# Reading an interface: a minibinder against a DUF4382 domain

One phenylalanine gives this target site its character: an aromatic side chain on a strand, in a neighbourhood of glycine, serine and aliphatic residues. The target is a DUF4382 domain-containing protein from Bacteria, and the binder is a minibinder of 94 residues.

Target sequence: MHLDFAVVSDYALVDQAGKISVLGIFQHIWVQQFPAMHPRLHLVLRLKGKRTEIGEHGVQIHLADEQGIEILGGSGQVSFAEPPAGVVDIEAAAILVFDVPFPHPGLYRFQITIDGEEKATVPITVSQVPAGGGGGGGREQQTPLN

Starting design: NYYYVYFYFMQYDKEVLDVDENGRRRVRLRFRFRIVIVVVGDDDDYYYYYYDEGEEEVEVEEDEVEEAIRRIRRRFRRVFRRVVRRFRRRRRRQ

A model of the two together, with the target as the first chain:
Amino acid sequence: MHLDFAVVSDYALVDQAGKISVLGIFQHIWVQQFPAMHPRLHLVLRLKGKRTEIGEHGVQIHLADEQGIEILGGSGQVSFAEPPAGVVDIEAAAILVFDVPFPHPGLYRFQITIDGEEKATVPITVSQVPAGGGGGGGREQQTPLN
Amino acid sequence: NYYYVYFYFMQYDKEVLDVDENGRRRVRLRFRFRIVIVVVGDDDDYYYYYYDEGEEEVEVEEDEVEEAIRRIRRRFRRVFRRVVRRFRRRRRRQ
Repeated sequence: MHLDFAVVSDYALVDQAGKISVLGIFQHIWVQQFPAMHPRLHLVLRLKGKRTEIGEHGVQIHLADEQGIEILGGSGQVSFAEPPAGVVDIEAAAILVFDVPFPHPGLYRFQITIDGEEKATVPITVSQVPAGGGGGGGREQQTPLN
Repeated sequence: NYYYVYFYFMQYDKEVLDVDENGRRRVRLRFRFRIVIVVVGDDDDYYYYYYDEGEEEVEVEEDEVEEAIRRIRRRFRRVFRRVVRRFRRRRRRQ
């Protein structure tokens, strides 16, 4: 069982055709002052595996600062029942939503563990908006479009 | 010709409430629970069934945090198993 991707974003959904959409992927947050609260931060995971991995898989997620102090955590389980004949791979989208306290600026990391093995680290840099700069430029990350 | 993905997630955050004269910290833990059942059809359709988000809050001493998390995790896992069993029974009858 592995992660096809792991990202933080503003929003995500799974449509009626089973397709995942992820909106506003970012790795940097600008805040006015600390401590700050970032509501409804989306952590979006695509889990993939082989048909032989039908059954239960443990998921653990921890967010920590650069000193390793845990900000929040969680655990859960994904259970795959047997898929129809002809389906050779199993997959699931997990959309997890957090209200995240950021007590100070710096680098934070989501650590994602599946079945006791570390699978991904998703970094978030949190910075204070510069004072007196006039039009600091970046309010939030924008999705690149062509 | 359906198959099922059962997902649950228990999350928590920590807030330090106070620190006594001996440096002992009291912590508020906020737990949130989510259960999702996904039914995937043969060709065309996904169905999402969302079951009860629960929220629970406890206040403990810092050295009790890990045991509190383990206790709440065990309880929620039992709830999840009950929900899945109820869902399977209803499906069999239809």

That phenylalanine is the target's Phe98. In the starting design, the binder's strand 1 runs along the target strand that holds Ser75, Gln77 and Ser79, joined to it by backbone hydrogen bonds. Binder residues Phe7 and Phe9 pack against target residues including Ala94, Leu96 and Phe98. Further along, the binder's Lys14 pairs with the target's Glu70, while Tyr46 and Tyr48 on strand 3 touch a separate patch around Val14 to Gly18.

Structures and binding changes alike come from a structure prediction model's reading of the interface; nothing here was measured in a lab. Each design below mutates the parent, meaning the best design so far.

## Y8K

Problem: Tyr8 sits in the middle of the binder's strand 1. What does Y8K do to predicted binding?

Solution: Predicted binding is stronger, and Y8K becomes the new parent. Tyr8 packs on the target's Gly76 and Gln77. Lys8 gives up Gly76 but adds a hydrogen bond to Gln77, and the backbone hydrogen bond there stays. A polar side chain may suit polar Gln77, but Lys14 loses its contacts with Glu70, so the contacts alone don't settle the matter.

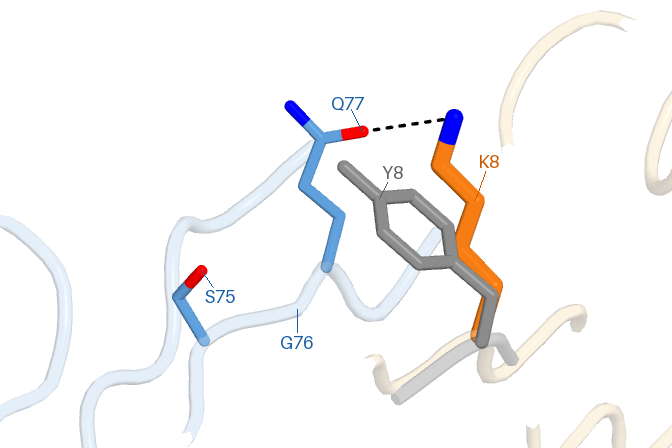
Close-up of Y8K, with the old side chain gray, the new one orange, and the target's Ser75, Gly76 and Gln77 blue. Here and below, any dashes link polar atoms that lie close in one sampled model; a bond that most other predictions lack is treated as absent in the text.

## F7H

Problem: Phe7 is the neighbour of Lys8 on strand 1. Does F7H help or hurt?

Solution: It comes out behind in the prediction, so the parent stays. Phe7 packs on the target's Val78, Ala94 and Leu96, whereas His7 keeps only Val78. Histidine is the more polar ring, which probably suits these hydrophobic neighbours less well.

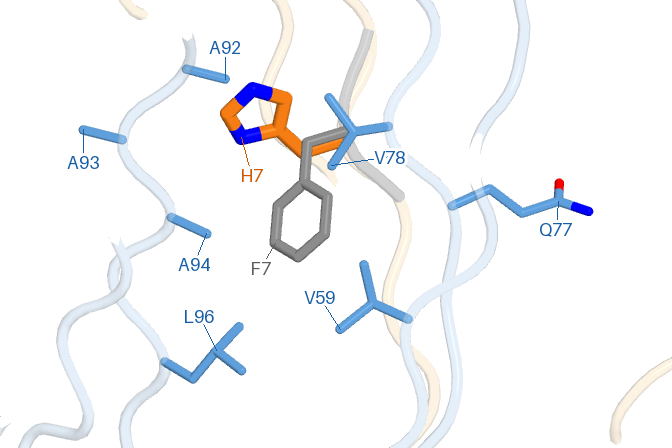
Close-up of F7H, with the target's Val59, Gln77, Val78, Ala92, Ala93, Ala94 and Leu96.

## Y48G

Problem: Tyr48 lies on the binder's strand 3, away from strand 1. What follows from Y48G?

Solution: Predicted affinity decreases, and the parent is kept. In the parent, Tyr48 packs on the target's Val14 and Ala93, and its side chain hydrogen-bonds to the backbone of Ala93. Gly48 makes no lasting contact. With no side chain to offer, glycine likely leaves this patch without a partner.

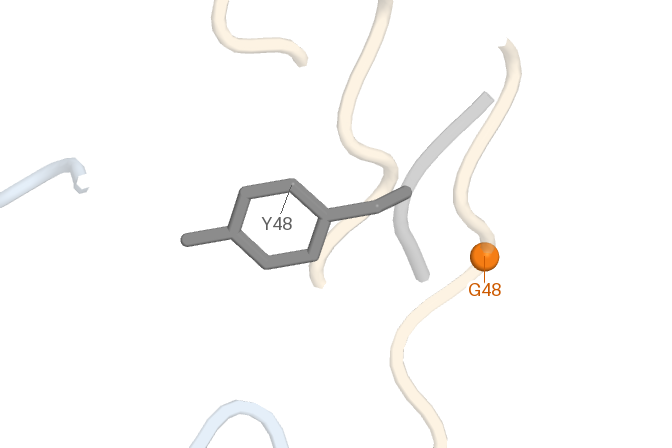
Close-up of Y48G, with the old binder laid onto the new pose and no target residue close enough to be drawn.

## V5I

Problem: Val5 is near the start of strand 1. Does the slightly larger side chain of V5I change the prediction?

Solution: Predicted binding is essentially unchanged, and the parent stays. Val5 packs on the target's Phe80; Ile5 does too, and also reaches Ala92. Elsewhere, Tyr3 loses its packing on Phe80 and Arg32 loses a salt bridge with Asp99. Those losses may offset the small hydrophobic gain.

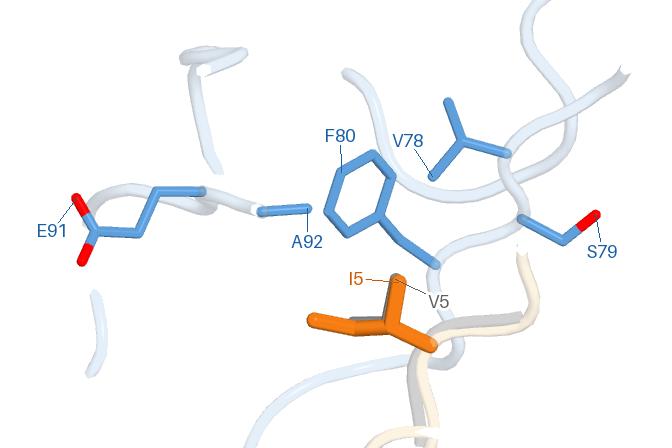
Close-up of V5I, with the target's Val78, Ser79, Phe80, Glu91 and Ala92.

## Q11T

Problem: Gln11 is a polar residue towards the end of strand 1. How does the shorter, still polar side chain of Q11T fare?

Solution: Predicted binding is weaker, so Gln11 remains in the parent. Its side chain hydrogen-bonds to the backbone of the target's Val97 and packs on Phe98. Thr11 keeps Phe98 and adds Gly74, but the hydrogen bond is gone, probably because threonine is shorter. Tyr3 also loses packing on Phe80, Ala81 and Glu82, while Phe7 and Phe9 each gain a contact.

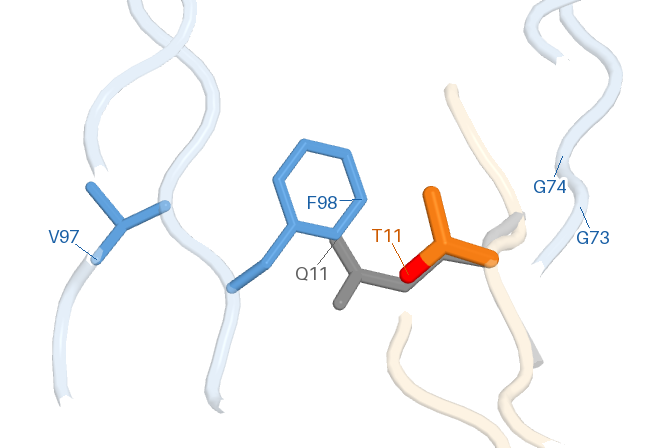
Close-up of Q11T, with the target's Gly73, Gly74, Val97 and Phe98.

## F9N

Problem: Phe9 is a large aromatic residue in the middle of strand 1. Can F9N stand in for it?

Solution: This design falls far behind the parent, which is kept. Phe9 packs on the target's Ile61, Gly74, Ser75, Leu96 and Phe98. With Asn9 the model no longer settles on a reliable placement, so no replacement contacts can be read. A small polar side chain is probably a poor match for so hydrophobic a set of neighbours.

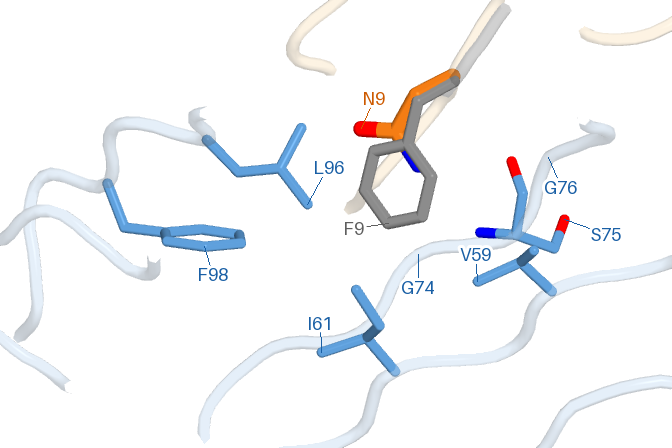
Close-up of F9N, with the variant laid onto the earlier design's pose and the target's Val59, Ile61, Gly74, Ser75, Gly76, Leu96 and Phe98.

## D45N

Problem: Asp45 is on strand 3. D45N removes its charge but hardly alters its size. Does that matter?

Solution: There is no real change in predicted affinity, and the parent stays. Asp45 only grazes the target's Gln16, while Asn45 packs on it. Tyr3 loses Phe80 at the same time. The extra contact at Gln16 apparently counts for little.

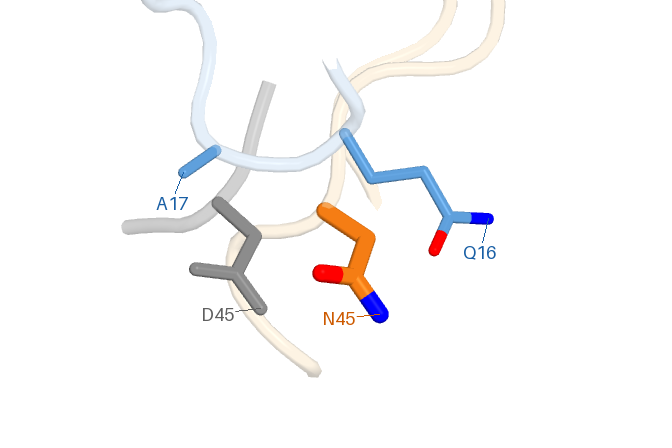
Close-up of D45N, with the target's Gln16 and Ala17.

## K8D

Problem: Position 8 returns, now with a reversal of charge. What does K8D do?

Solution: The prediction barely moves, so Lys8 stays in the parent. Asp8 keeps the backbone hydrogen bond with the target's Gln77 but loses the side-chain contacts. Arg77, on the binder, gains a hydrogen bond to Gln77 and a salt bridge with Glu56, whereas Arg34 loses its bond to the backbone of Val97. Gains elsewhere may balance the losses.

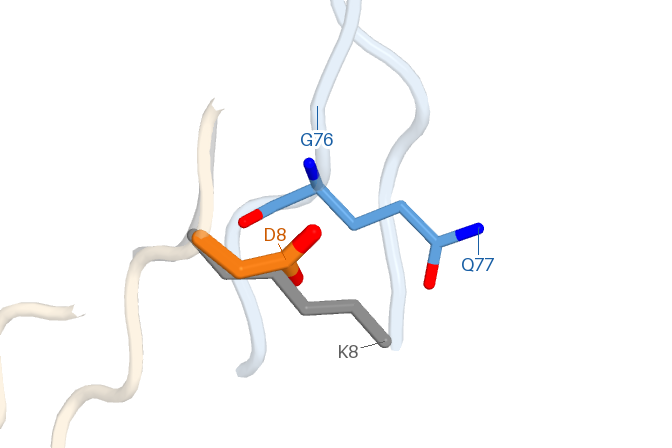
Close-up of K8D, with the target's Gly76 and Gln77.

## K8R

Problem: K8R keeps the positive charge at position 8 on a larger side chain. Is it any better?

Solution: It is level with the parent, which is retained. Arg8 repeats every contact Lys8 makes with the target's Gln77: packing, a hydrogen bond and the backbone hydrogen bond. Only Tyr3's packing on Phe80 is lost. Like-for-like chemistry probably explains the like-for-like result.

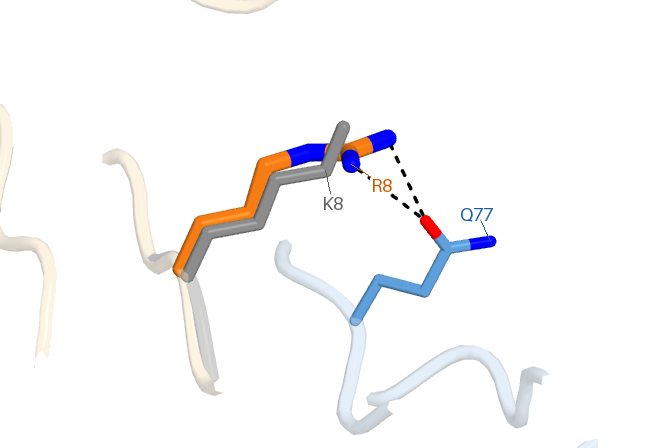
Close-up of K8R, with the target's Gln77.

## Q11A

Problem: Q11A strips position 11 down to a small, nonpolar side chain. What is the effect?

Solution: Predicted affinity decreases sharply, and the parent stays. Gln11's hydrogen bond to the backbone of the target's Val97 and its packing on Phe98 have no readable replacement, because the model finds no dependable placement. Alanine cannot make a side-chain hydrogen bond, which probably contributes; Thr11, which also lost that bond but still packed on Phe98, was less damaging.

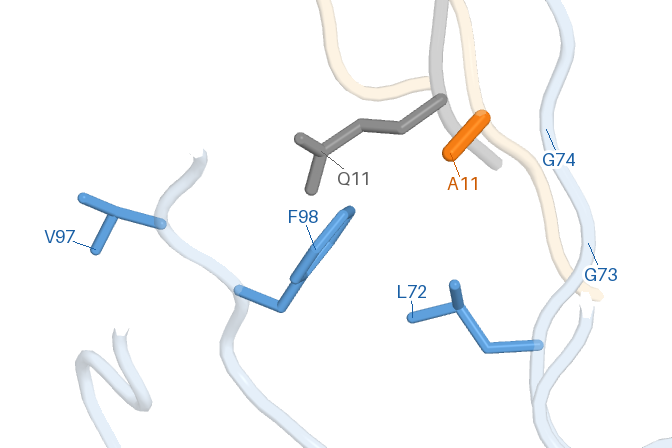
Close-up of Q11A, with the target's Leu72, Gly73, Gly74, Val97 and Phe98.

## F9D

Problem: F9D places a negative charge in the middle of strand 1. How does the prediction respond?

Solution: Predicted binding is far weaker, and Phe9 is kept. As with Asn9, the placement becomes unreliable, and the packing on the target's Ile61, Gly74, Ser75, Leu96 and Phe98 can no longer be traced. A charged side chain is likely unwelcome among these largely hydrophobic residues.

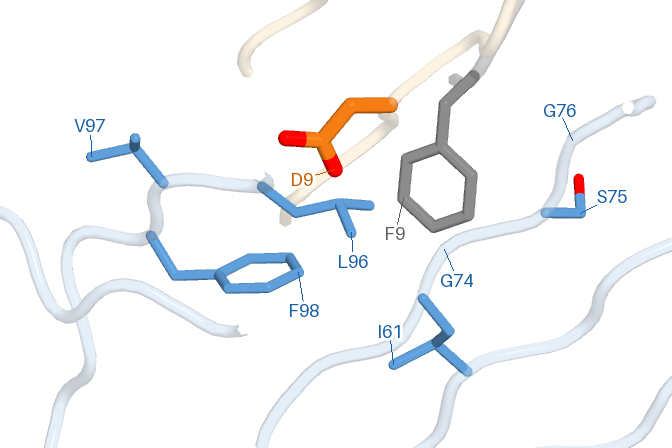
Close-up of F9D, with the target's Ile61, Gly74, Ser75, Gly76, Leu96, Val97 and Phe98.

## Y6F

Problem: Y6F removes a single hydroxyl from strand 1. Is that hydroxyl needed?

Solution: Seemingly not: the design ties with the parent, which stays. Both Tyr6 and Phe6 pack on the target's Ser79, and both form the backbone hydrogen bond with it. That bond doesn't depend on the side chain's hydroxyl, which fits the flat result.

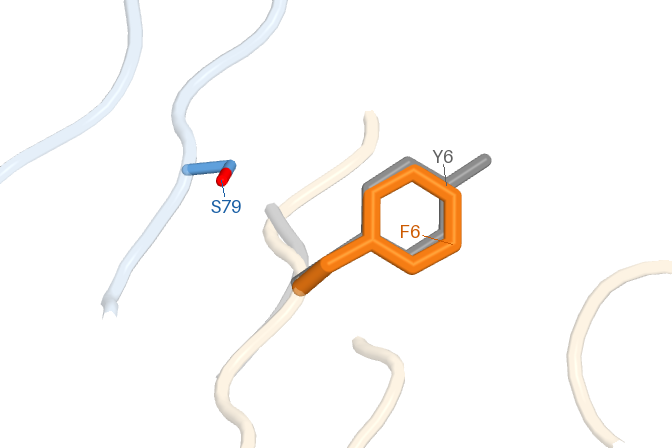
Close-up of Y6F, with the target's Ser79.

## D13V

Problem: Asp13 lies near the end of strand 1. What happens when D13V swaps its charge for a hydrophobic side chain?

Solution: D13V comes out ahead in the prediction and becomes the new parent. Asp13 is only marginally in touch with the target's Ile71 and Leu72, whereas Val13 packs on Leu72 and Pro101. A hydrophobic side chain probably suits these two neighbours better than a charged one. The gain comes even though Tyr3 loses Phe80.

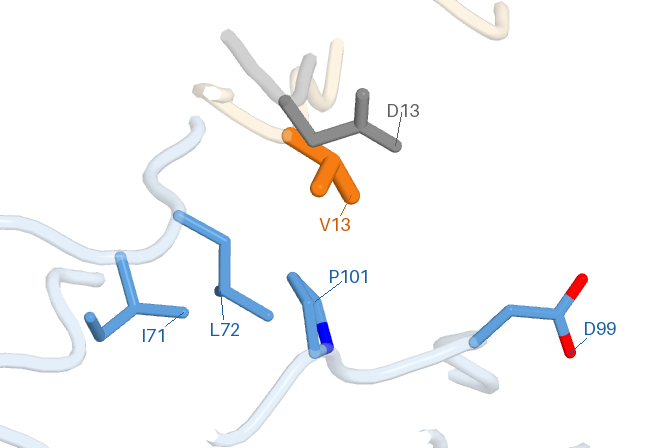
Close-up of D13V, with the target's Ile71, Leu72, Asp99 and Pro101.

## F9Q

Problem: With Val13 in the parent, does F9Q work as a longer polar choice at position 9?

Solution: It trails the parent by a wide margin, so Phe9 stays. In this parent Phe9 packs on the target's Ile61, Gly74, Ser75 and Leu96; with Gln9, once more, no trustworthy placement emerges. Glutamine is longer than asparagine, yet the extra length brings no rescue, so polarity is the likelier problem.

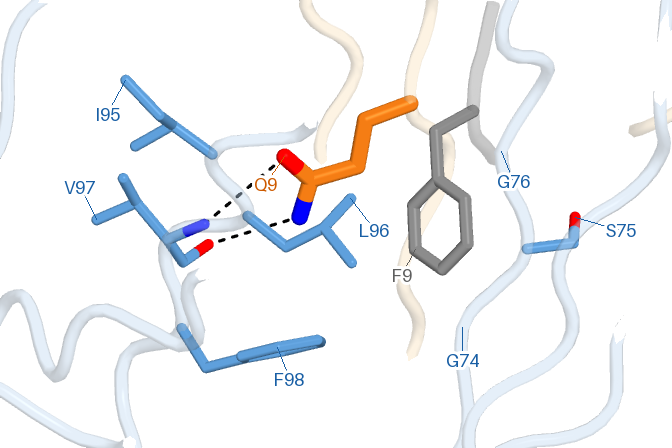
Close-up of F9Q, with the target's Gly74, Ser75, Gly76, Ile95, Leu96, Val97 and Phe98.

## R32F

Problem: Arg32 is on the binder's strand 2. What does R32F do?

Solution: Predicted binding is weaker, and the parent is unchanged. Neither Arg32 nor Phe32 holds a steady contact with the target in these two models, and no other contact shifts. The contacts therefore leave the drop unexplained.

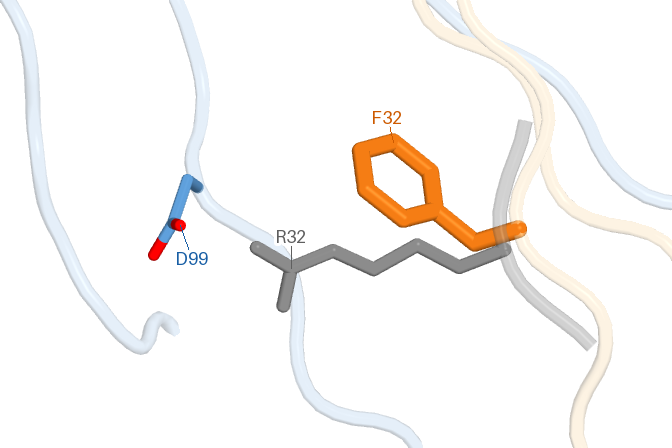
Close-up of R32F, with the target's Asp99.

## K8Y

Problem: K8Y puts the starting residue back at position 8, now alongside Val13. Does it still matter which one is there?

Solution: Predicted affinity increases, and K8Y becomes the new parent. Tyr8 gives up the side-chain hydrogen bond to the target's Gln77, packs on Gly76 and Gln77, and keeps the backbone bond. Lys14 regains its packing and salt bridge with Glu70, and Tyr48 gains a hydrogen bond to the backbone of Asp15. These gains may explain the result, but Lys8 beat Tyr8 earlier, so the preference seems to depend on the rest of the binder.

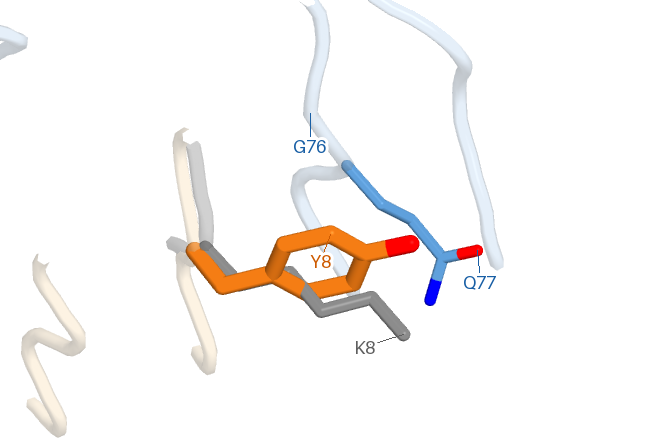
Close-up of K8Y, with the target's Gly76 and Gln77.

## M10Y

Problem: Met10 is in strand 1. Does the larger, aromatic side chain of M10Y improve on it?

Solution: No; predicted binding is weaker and Met10 stays. Tyr10 keeps the backbone hydrogen bond with the target's Ser75 and adds both packing and another hydrogen bond there. Tyr12 also gains Leu72, while Tyr48 loses its bond to Asp15. More contacts accompany a worse prediction, so the contact list doesn't explain the result.

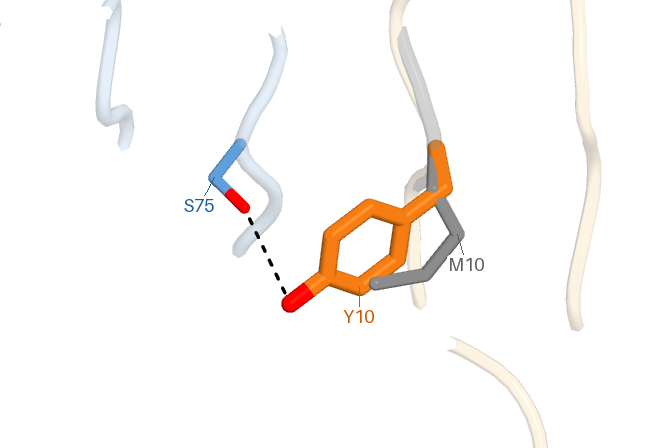
Close-up of M10Y, with the target's Ser75.

## K14F

Problem: Lys14 is a charged residue at the end of strand 1. What does K14F cost or gain?

Solution: It costs: the design comes out behind the parent, which is kept. Lys14 packs on the target's Glu70 and forms a salt bridge with it. Phe14 retains only the backbone hydrogen bond with Ile71. An uncharged ring cannot pair with Glu70, which is a likely part of the loss. Tyr48 also loses its bond to Asp15.

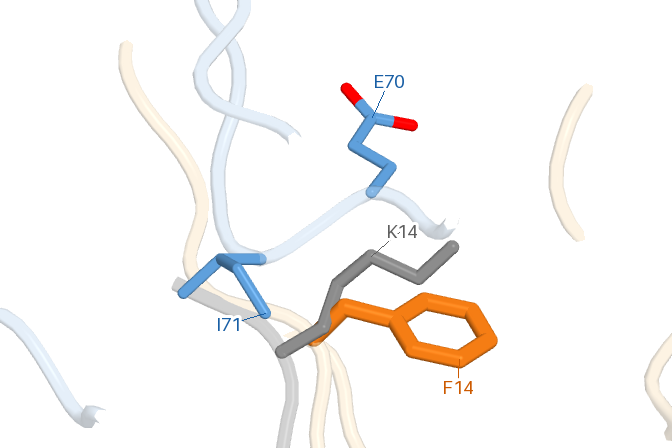
Close-up of K14F, with the target's Glu70 and Ile71.

## K14R

Problem: K14R preserves the positive charge at position 14. Is charge enough?

Solution: Apparently not, since predicted affinity decreases and Lys14 stays in the parent. Arg14 keeps the salt bridge with the target's Glu70 and the backbone bond with Ile71, but not the packing on Glu70. Tyr48 again loses its bond to Asp15. Lysine's different size and shape may fit better here, though the evidence is thin.

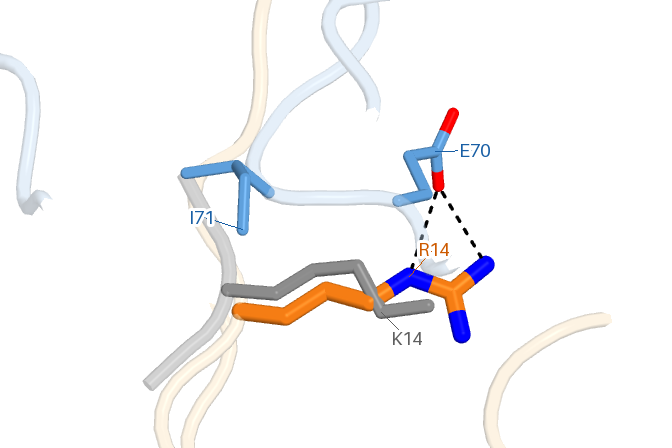
Close-up of K14R, with the target's Glu70 and Ile71.

## The final design

The best design is the parent left by K8Y. Because position 8 is back to tyrosine, it differs from the starting design only by D13V, yet its predicted binding is far stronger.

Final design: NYYYVYFYFMQYVKEVLDVDENGRRRVRLRFRFRIVIVVVGDDDDYYYYYYDEGEEEVEVEEDEVEEAIRRIRRRFRRVFRRVVRRFRRRRRRQ

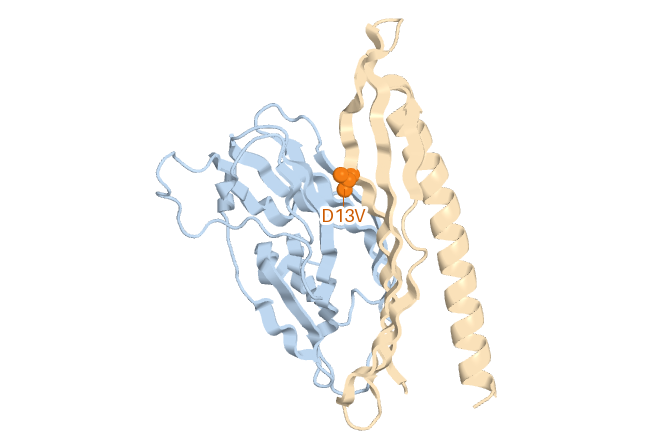
The whole final complex, with the target pale blue, the binder pale orange, and the side chains that differ from the start shown as orange spheres.

## What this target wants from a binder

The predictions favor a strand that pairs with the target's 73–81 stretch and carries hydrophobic side chains where the target is hydrophobic. Position 9 is the most demanding: Phe9 meets Ile61, Leu96 and Phe98, and all three polar replacements fail badly. Phe7 is preferred to histidine beside Ala94 and Leu96. Val13 is favored over aspartate near Leu72 and Pro101.

Polar groups matter at particular points. Gln11 should keep its side-chain hydrogen bond to the backbone of Val97; threonine is worse and alanine much worse. Lys14 suits Glu70 better than phenylalanine or arginine, so charge alone is not the whole story. On strand 3, Tyr48 is worth keeping over glycine.

Other positions are more forgiving. V5I, Y6F and D45N change little. Position 8 accepts lysine, arginine or aspartate about equally in one parent, while the choice between lysine and tyrosine flips with context. Met10 and Arg32 are best left alone among the options tried, for reasons the contacts don't reveal; Arg32 even sits near the like-charged Arg40 in the final model.

Above all, avoid polar or charged side chains at position 9, and don't assume that more contacts mean stronger predicted binding.